# A Nanobody at the Loop Tyrosine of a DUF192 Protein

A tyrosine stands just beyond the end of a strand in this bacterial DUF192 domain-containing protein, offering a binder an aromatic ring, a hydroxyl and backbone hydrogen-bonding groups. A nanobody was varied against this site, and each variant was compared with the baseline, the best design up to that point. All structures and changes in binding came from computation, not experiment.

Target: MKPDSPPSLAWARLWLRTAGWLLCALVLASCNHKTTRPAVLPAETEKAASAAPEESDMQPQMNLAKTSVTLTTPDGRQMTLIAQIASSEPEKAKGLMYRSSLPESEGMLFPYDHEEELGFYMANCYISLDMIFMNRDKVVIGIMKRAKPMDPTVLTIGKPSQYVLEVNGGFTDRHNIAVGTRLAWDSGKGAP

Starting nanobody, numbered sequentially like the target: QVQLQESGGGLVQPGGSLRLSCAASGRTLSNYHASWFRQAPGKEREFVATATASSGKTFYADSVQGRFTVSRDNAKNTVYLQMNSLKPEDTAVYYCAIGRGFHRALTFLYWGQGTQVTVSS

In silico complex, binder last:
């Protein structure tokens, strides 16, 4: 399924079809008198509907695949960093939560299968981050600078993106990373 | 095919209230987070509020915290934005959006056409 991210104020609508209800019939004899709302059809239940993390899940994720990422600014400067790759929806959902630090030369890459409007927020993030949004060609099209730790505000750039790289807050100012910067990494090692 | 239709916008005096609705068709809202964004003339679209799918948690931009309330009625397949204590700076086109993901990383897959809210004395 390909999401059609809205590019402008007059965003159009997407068409997807699915329907169905699953009744929770097997526990009708419980002393709980509340009628359980029918569940969404099991075969159509998307992984994104999984429950919120439990307290036992309040640990940083440290064992993700890594790739070397090269950034080339419009004036031709190059630098590299090592990014962990959040490929699955649970990995993206956790992101850099619970990290007490992030080295200046490290980041986290959030790859998607196609361009779509993306939103990120800082719940359970203890450190400030810069969020670097890229189009399908891995060109930077927007930067959210110094996202505030623990801030639940959803951050977007108002444009479809296919990749996000999160780095230390202030990184993009310290290294003069601007819109138009081109990123590159090896897509054959778990990074698309 | 998923369609989102906003309604409830209009002209209101400062200090007034409006309730926006976003009715969904083609898919049930229960598995999607639902959000409100707004865009004033000459400005970028900005986040207003989100109602998460699974946890029922709500989040608000600082500028509307305490004045706006997002809610959903899954039986009516509708998301609402109750806007109280409206100010001239709340004047904008308001868009609803739904998508997948939770916590740190959200996608916004479907967007409405928008409804105009004008707050003027």
């Amino acid at each position: 399924m390909k999401p059609d991210s809205p590019p402008s104020l007059a965003w159009a609508r997407l068409w997807l079809r699915t329907a169905g209800w699953l009744l929770c019939a097997l526990v009708l004899a419980s002393c709980n008198h509340k009628t359980t709302r029918p569940a969404v059809l099991p075969a159509e239940t998307e992984k994104a509907a999984s429950a919120a993390p439990e307290e036992s899940d309040m640990q940083p994720q440290m064992n993700l695949a890594k790739t070397s990422v090269t950034l080339t600014t419009p004036d031709g400067r190059q630098m590299t960093l090592i990014a962990q790759i959040a490929s699955s929806e649970p990995e993206k959902a956790k992101g850099l939560m619970y990290r007490s630090s992030l080295p200046e030369s490290e980041g986290m890459l959030f790859p998607y299968d196609h361009e779509e409007e993306l939103g990120f927020y800082m719940a359970n993030c203890y450190i400030s981050l810069d969020m670097i949004f890229m189009n399908r060609d891995k060109v930077v099209i927007g930067i959210m600078k110094r996202a505030k730790p623990m801030d639940p505000t959803v951050l977007t750039i108002g444009k479809p993106s296919q990749y996000v790289l999160e780095v230390n807050g202030g990184f993009t100012d310290r290294h003069n990373i601007a819109v138009g910067t081109r990123l590159a990494w090896d897509s054959g090692k778990g990074a698309p | 095919q998923v369609q989102l239709q906003e309604s409830g916008g209009g002209l209101v005096q400062p200090g007034g209230s409006l309730r926006l609705s976003c009715a969904a068709s083609g898919r049930t809202l229960s598995n999607y987070h639902a959000s409100w964004f707004r865009q004033a003339p000459g400005k970028e679209r900005e986040f207003v509020a989100t109602a998460t799918a699974s946890s029922g948690k709500t989040f608000y931009a600082d500028s509307v915290q305490g004045r706006f309330t997002v809610s959903r009625d899954n039986a009516k397949n509708t998301v609402y934005l109750q806007m109280n204590s409206l100010k001239p700076e709340d004047t904008a086109v308001y868009y609803c959006a739904i998508g997948r993901g939770f916590h740190r990383a959200l996608t916004f897959l479907y967007w409405g056409q928008g409804t105009q809210v004008t707050v003027s004395s």

At the start, the nanobody's CDR3 lay along target residues E117 to Y121, the tyrosine in question, forming backbone hydrogen bonds. From the nanobody's framework, F37 and F47 met target T156, T153 and V154, while R45 paired with target E117.

## A105P

Proline replaced CDR3 residue A105, which had rested against target K92 and F120. The substitution was expected to reduce affinity sharply, and no reliable binding mode emerged. Proline restricts the backbone, so it probably distorted the stretch between binder R104 and L106, both hydrogen-bonded to the target's main chain.

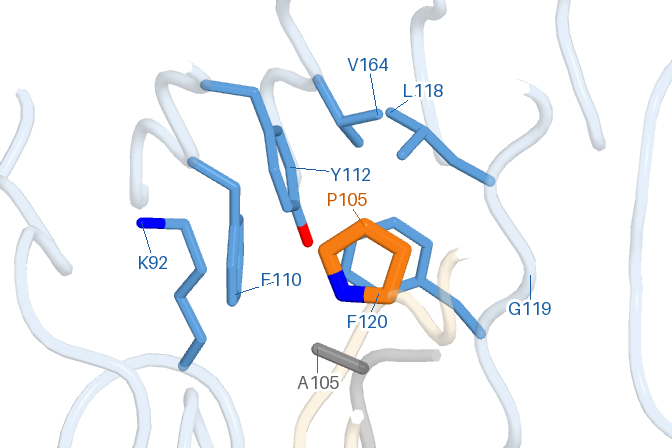
A105P near target K92 and F120, with the old side chain gray, the new one orange and target residues blue. These views use one predicted model apiece and draw its polar contacts as dashes; the text follows the consensus of the predictions, so the two can differ.

## N31S/F59W/R104E

N31 in CDR1 had no steady partner, and F59 in CDR2 touched target Y121 and P152. R104 in CDR3 hydrogen-bonded to the backbone of target A93 and Y121, lay against M97 and C125, and formed a salt bridge with E166. Together the substitutions were expected to hurt badly. The complex could not be modelled with confidence. Placing a negative charge beside E166 was a plausible cause, though untested alone.

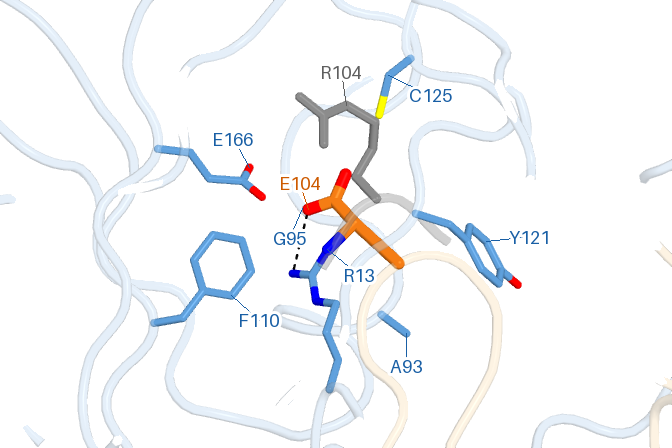
R104E with target A93, Y121, C125 and E166.

## F59S/H103G/T107V

Binder F59 had covered target Y121 and P152. In CDR3, H103 had touched target P53 and A93 and hydrogen-bonded to Y121, while T107 met Y112, E116 and L118. This variant was expected to enhance affinity and became the baseline.

The nanobody shifted, and S59 gained a hydrogen bond to the backbone of target P152. G103 only grazed the target, while V107 kept contact with Y112 and E116. Valine may have suited the neighboring aromatic ring better than threonine, but the three contributions could not be separated.

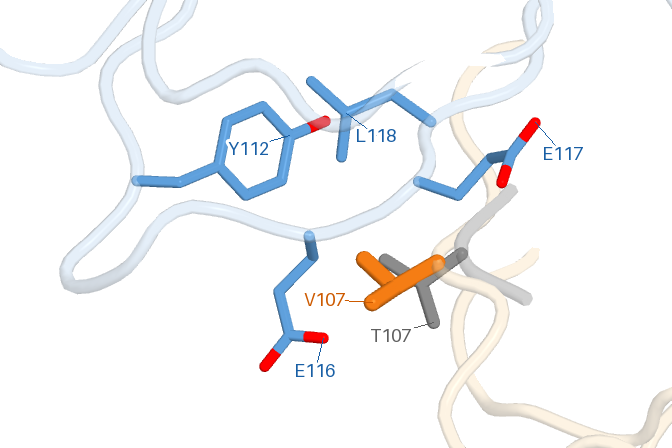
T107V with target Y112, E116 and L118.

## H33D/T52R/F102A

Neither H33 in CDR1 nor T52 in CDR2 had a steady partner, whereas F102 in CDR3 spread across target A51, A52, P53, E89 and A93. The combination was expected to help, and all three substitutions were carried forward.

In the adjusted pose, D33 hydrogen-bonded to target Y121 and R52 lay against it, while A102 merely brushed A93. A carboxylate is a good acceptor for a tyrosine hydroxyl, and arginine can lie along an aromatic ring. These gains may have outweighed the lost phenylalanine contacts.

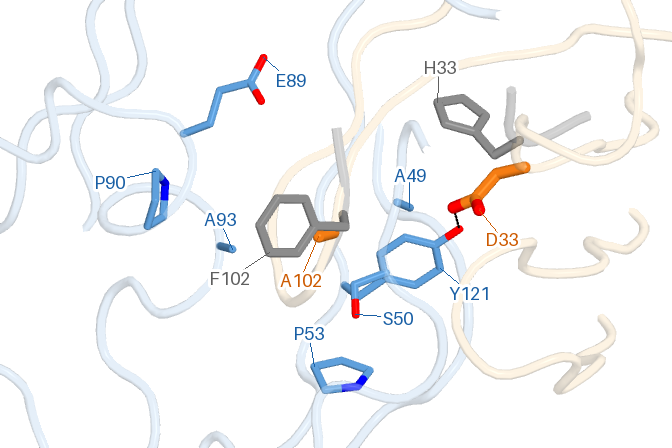
F102A and H33D with target P53, E89, A93 and Y121.

## R27T/S35A/R104G

In CDR1, R27 had no regular contact and S35 only skimmed target V154. Binder R104 still reached between target A93, M97 and C125 to E166. A large reduction in affinity was expected, with no dependable pose. Glycine removed both the salt bridge and the long side chain's packing, the likeliest explanation among the three changes.

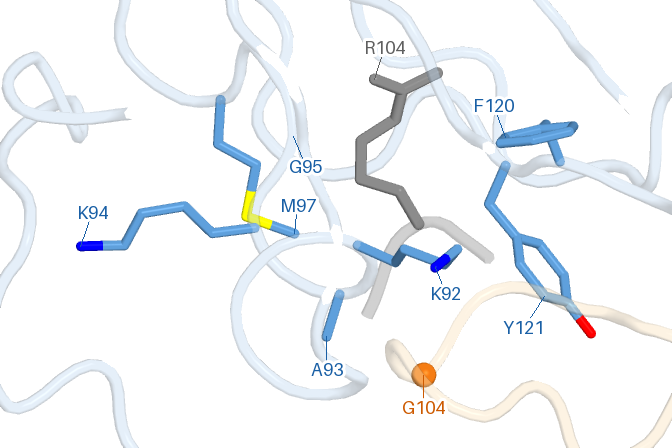
R104G with target A93, K94, M97 and Y121.

## R52N

Asparagine replaced the CDR2 arginine lying against target Y121. This was expected to hurt considerably. N52 found no steady partner, and as the nanobody moved, binder D33 lost its hydrogen bond to Y121 and T50 left target V154. A new backbone hydrogen bond from binder G103 to Y121 evidently did not compensate. Arginine's reach probably helped hold the surrounding contacts in place.

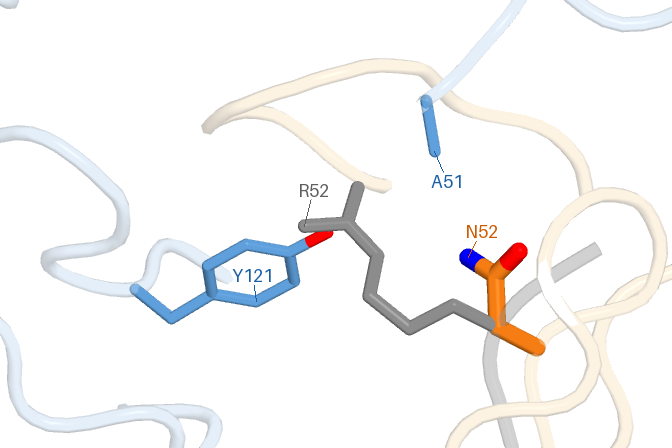
R52N with target A51 and Y121.

## Y110V

Y110, at the end of CDR3, had made no persistent contact with the target. Valine there was expected to enhance affinity, and the variant became the baseline. V110 made no persistent contact either, so the interface did not explain the gain.

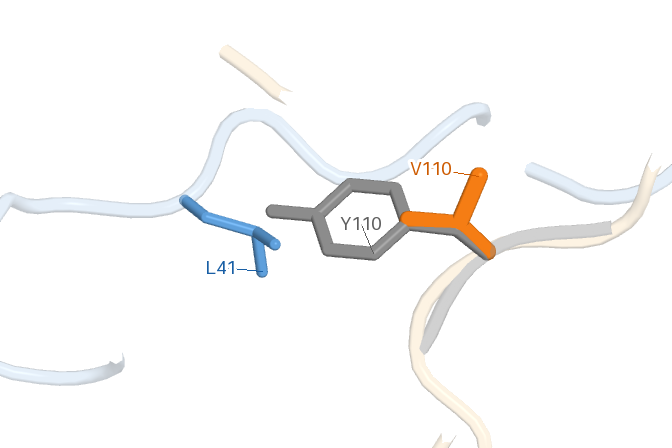
Y110V with target L41.

## L106F

L106 in CDR3 had shared a backbone hydrogen bond with target G119 and nestled among G119, Y121 and V154. With phenylalanine, affinity was expected to fall steeply. The backbone bond survived, but the pose changed and residue 106 lost V154. Binder R52 gained a hydrogen bond to Y121 and F108 reached target T156, apparently to little benefit. The rigid ring probably fitted this space less well than leucine.

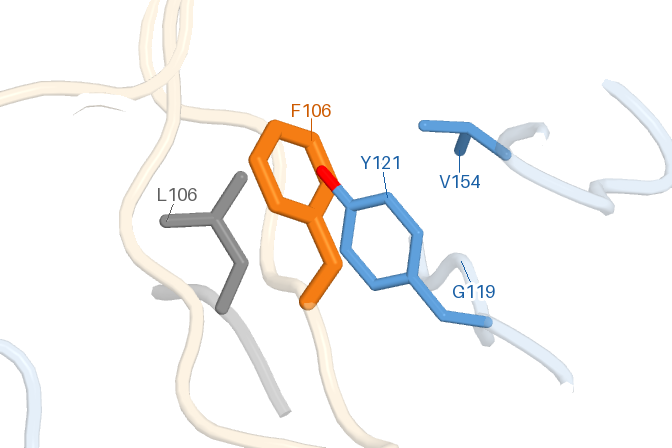
L106F with target G119, Y121 and V154.

## T50I

T50 in CDR2 had rested against target V154. Isoleucine in its place was expected to hurt substantially. I50 still touched V154, but the nanobody shifted, breaking the bond from binder D33 to target Y121 and separating binder S59 from target T153. Even modest extra bulk seemed to disturb the neighbors.

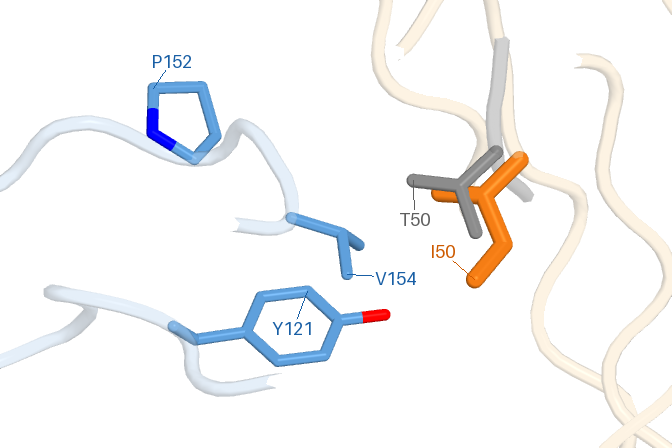
T50I with target Y121, P152 and V154.

## N31G

Binder N31 had come to graze target K47. Replacing it with glycine was expected to leave affinity about the same, and the baseline was retained. The pose moved and the faint contact disappeared, suggesting that this side chain contributed little.

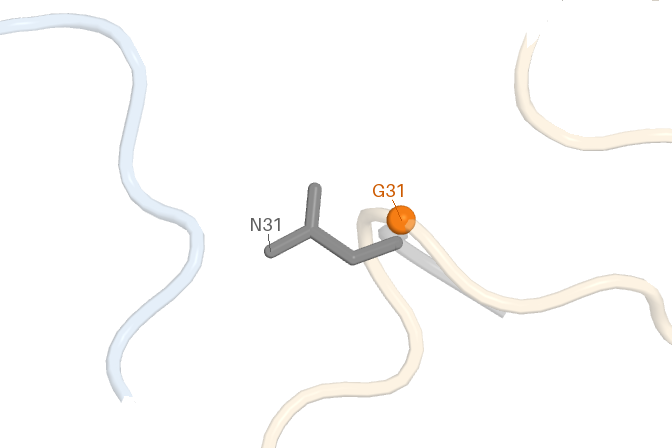
N31G, with no target residue close enough to be drawn.

## D33Y/R104K/L106I

Binder D33 had hydrogen-bonded to target Y121, R104 had paired with E166, and L106 had touched G119, Y121 and V154. Changing all three was expected to reduce affinity greatly.

Y33 had no steady partner, and I106 kept only its backbone bond to G119. K104 preserved the salt bridge but lay against target F110 and F120, with its backbone bonded to K92 instead of A93 and Y121. Binder T50, R52 and S59 also lost contacts. Conserving charge and hydrophobicity had not conserved the geometry, although no single substitution could be blamed.

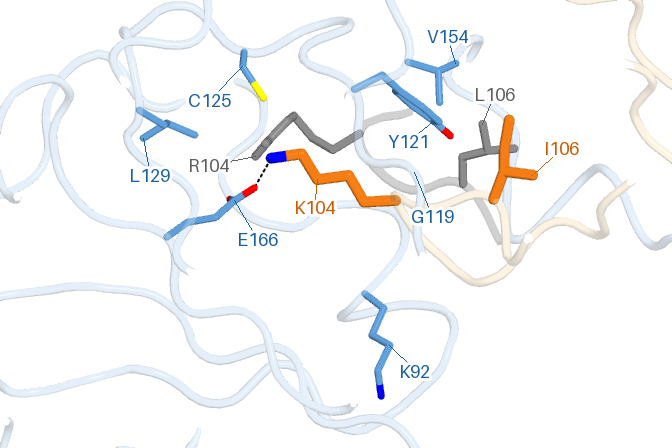
R104K and L106I with target K92, G119, Y121, V154 and E166.

## T50D

Aspartate replaced the binder threonine adjoining target V154. It was expected to hurt markedly. In a shifted pose, D50 hydrogen-bonded to target Y121 and gave up V154. Burying a charge near a valine may have cost more than the bond returned. Taken with T50I, this suggested a need for a small, uncharged side chain.

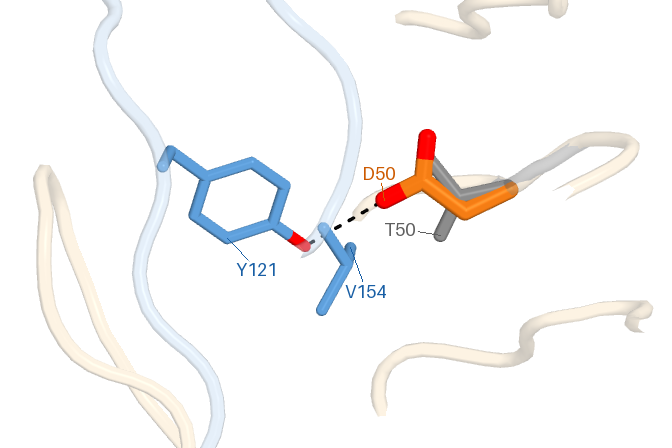
T50D with target Y121 and V154.

## R100K/R104N/F108A

Within CDR3, R100 had only brushed target E44 and E89, while R104 held the salt bridge to E166. F108 had lain against target E117, L118 and V154, its backbone bonded to E117. A severe drop in affinity was expected, and the nanobody found no convincing placement. Two large, well-connected side chains had been shortened at once, and either loss could have been responsible.

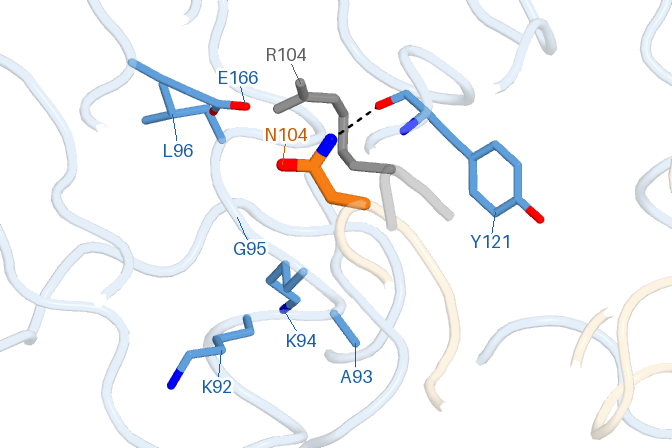
R104N with target A93, Y121 and E166.

## Y32R/S59M/A102S

Y32 in CDR1 had no steady partner. Binder S59 had touched target P152 and T153, bonding to the P152 backbone, and A102 had skimmed target S50 and A93. The set was expected to hurt a great deal.

The pose shifted, with R32 unengaged and S102 still marginal. M59 met target Y121 and P152, as the original phenylalanine had, but lacked serine's hydrogen bond. That loss may have mattered, though it was not isolated.

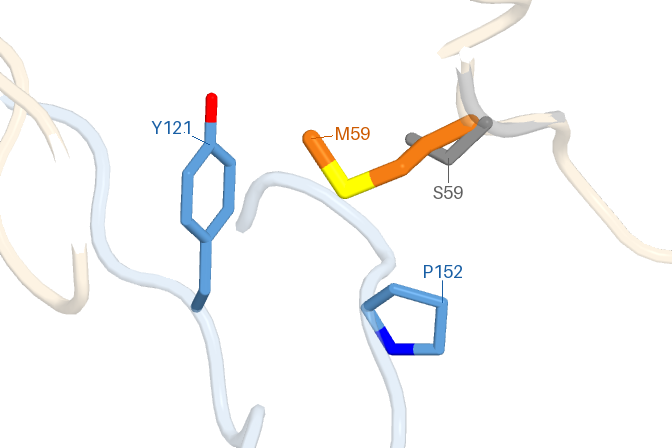
S59M with target Y121 and P152.

## T50M/G101M/R104F

Binder T50 had adjoined target V154, G101 in CDR3 had no lasting contact, and R104 had paired with target E166. These substitutions were expected to reduce affinity drastically, and no trustworthy complex resulted. Phenylalanine could not form the salt bridge, while the two methionines may have crowded position 50 and constrained CDR3.

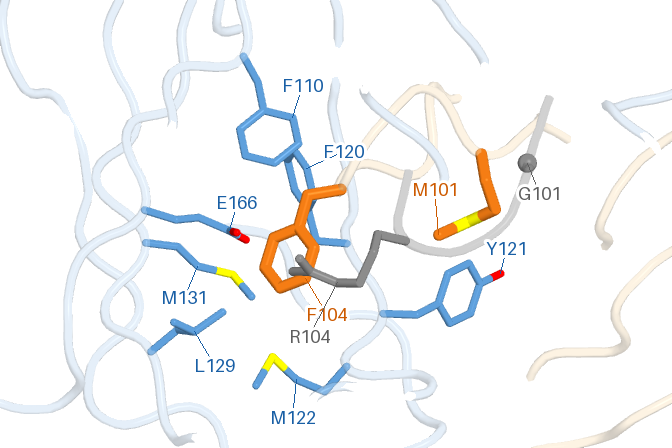
R104F and G101M with target F120, Y121, M122 and E166.

## D33Y

Tyrosine alone replaced the CDR1 aspartate bonded to target Y121. It was expected to hurt heavily. Y33 made only glancing contact with Y121, and in the altered pose binder T50 left target V154 and S59 left T153, although A105 gained F120. A compact acceptor apparently suited this spot better than another ring. This substitution could also have accounted for much of the decline in D33Y/R104K/L106I.

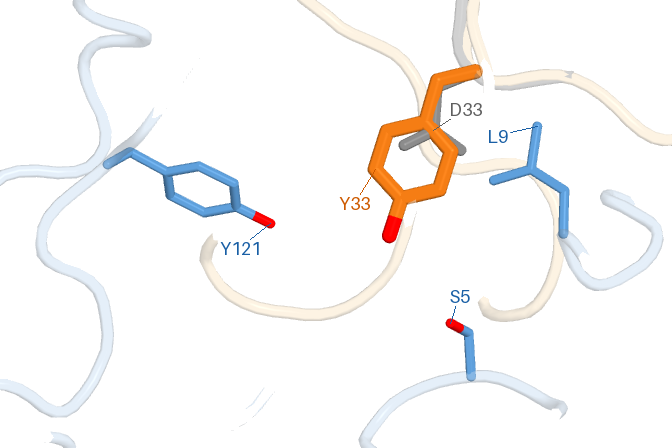
D33Y with target S5, L9 and Y121.

## What the target favored

The best design carried H33D/T52R/F59S/F102A/H103G/T107V/Y110V. It had a confidently modelled interface and was expected to bind far more strongly than the starting nanobody.

Final nanobody: QVQLQESGGGLVQPGGSLRLSCAASGRTLSNYDASWFRQAPGKEREFVATARASSGKTSYADSVQGRFTVSRDNAKNTVYLQMNSLKPEDTAVYYCAIGRGAGRALVFLVWGQGTQVTVSS

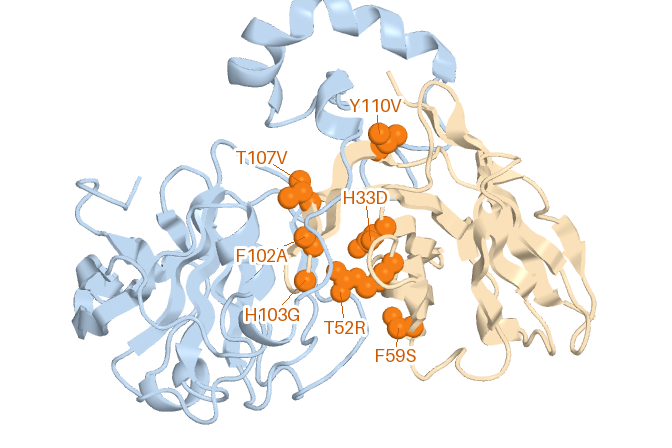
The final complex, with the target pale blue, the binder pale orange and side chains that differ from the start as orange spheres.

The predictions favored a CDR3 whose backbone bonded to target A93, E117, G119 and Y121. Along it, the binder had arginine at 104 to reach E166, alanine at 105, leucine at 106 between Y121 and V154, and nonpolar V107 and F108. Every variant lacking R104 fared much worse, although each carried other substitutions too.

Around target Y121, the predictions favored a short acceptor at binder position 33 and a long arginine at 52. Small, uncharged T50 suited target V154, and S59 supplied a hydrogen bond to P152. Framework residues F37, R45, F47 and W111 completed the interface but were never varied.

The predictions argued against proline at binder position 105, aromatic rings at 33 or 106, a shorter side chain at 52, and added bulk or charge at 50. Here a new contact was of little value when it displaced those already in place.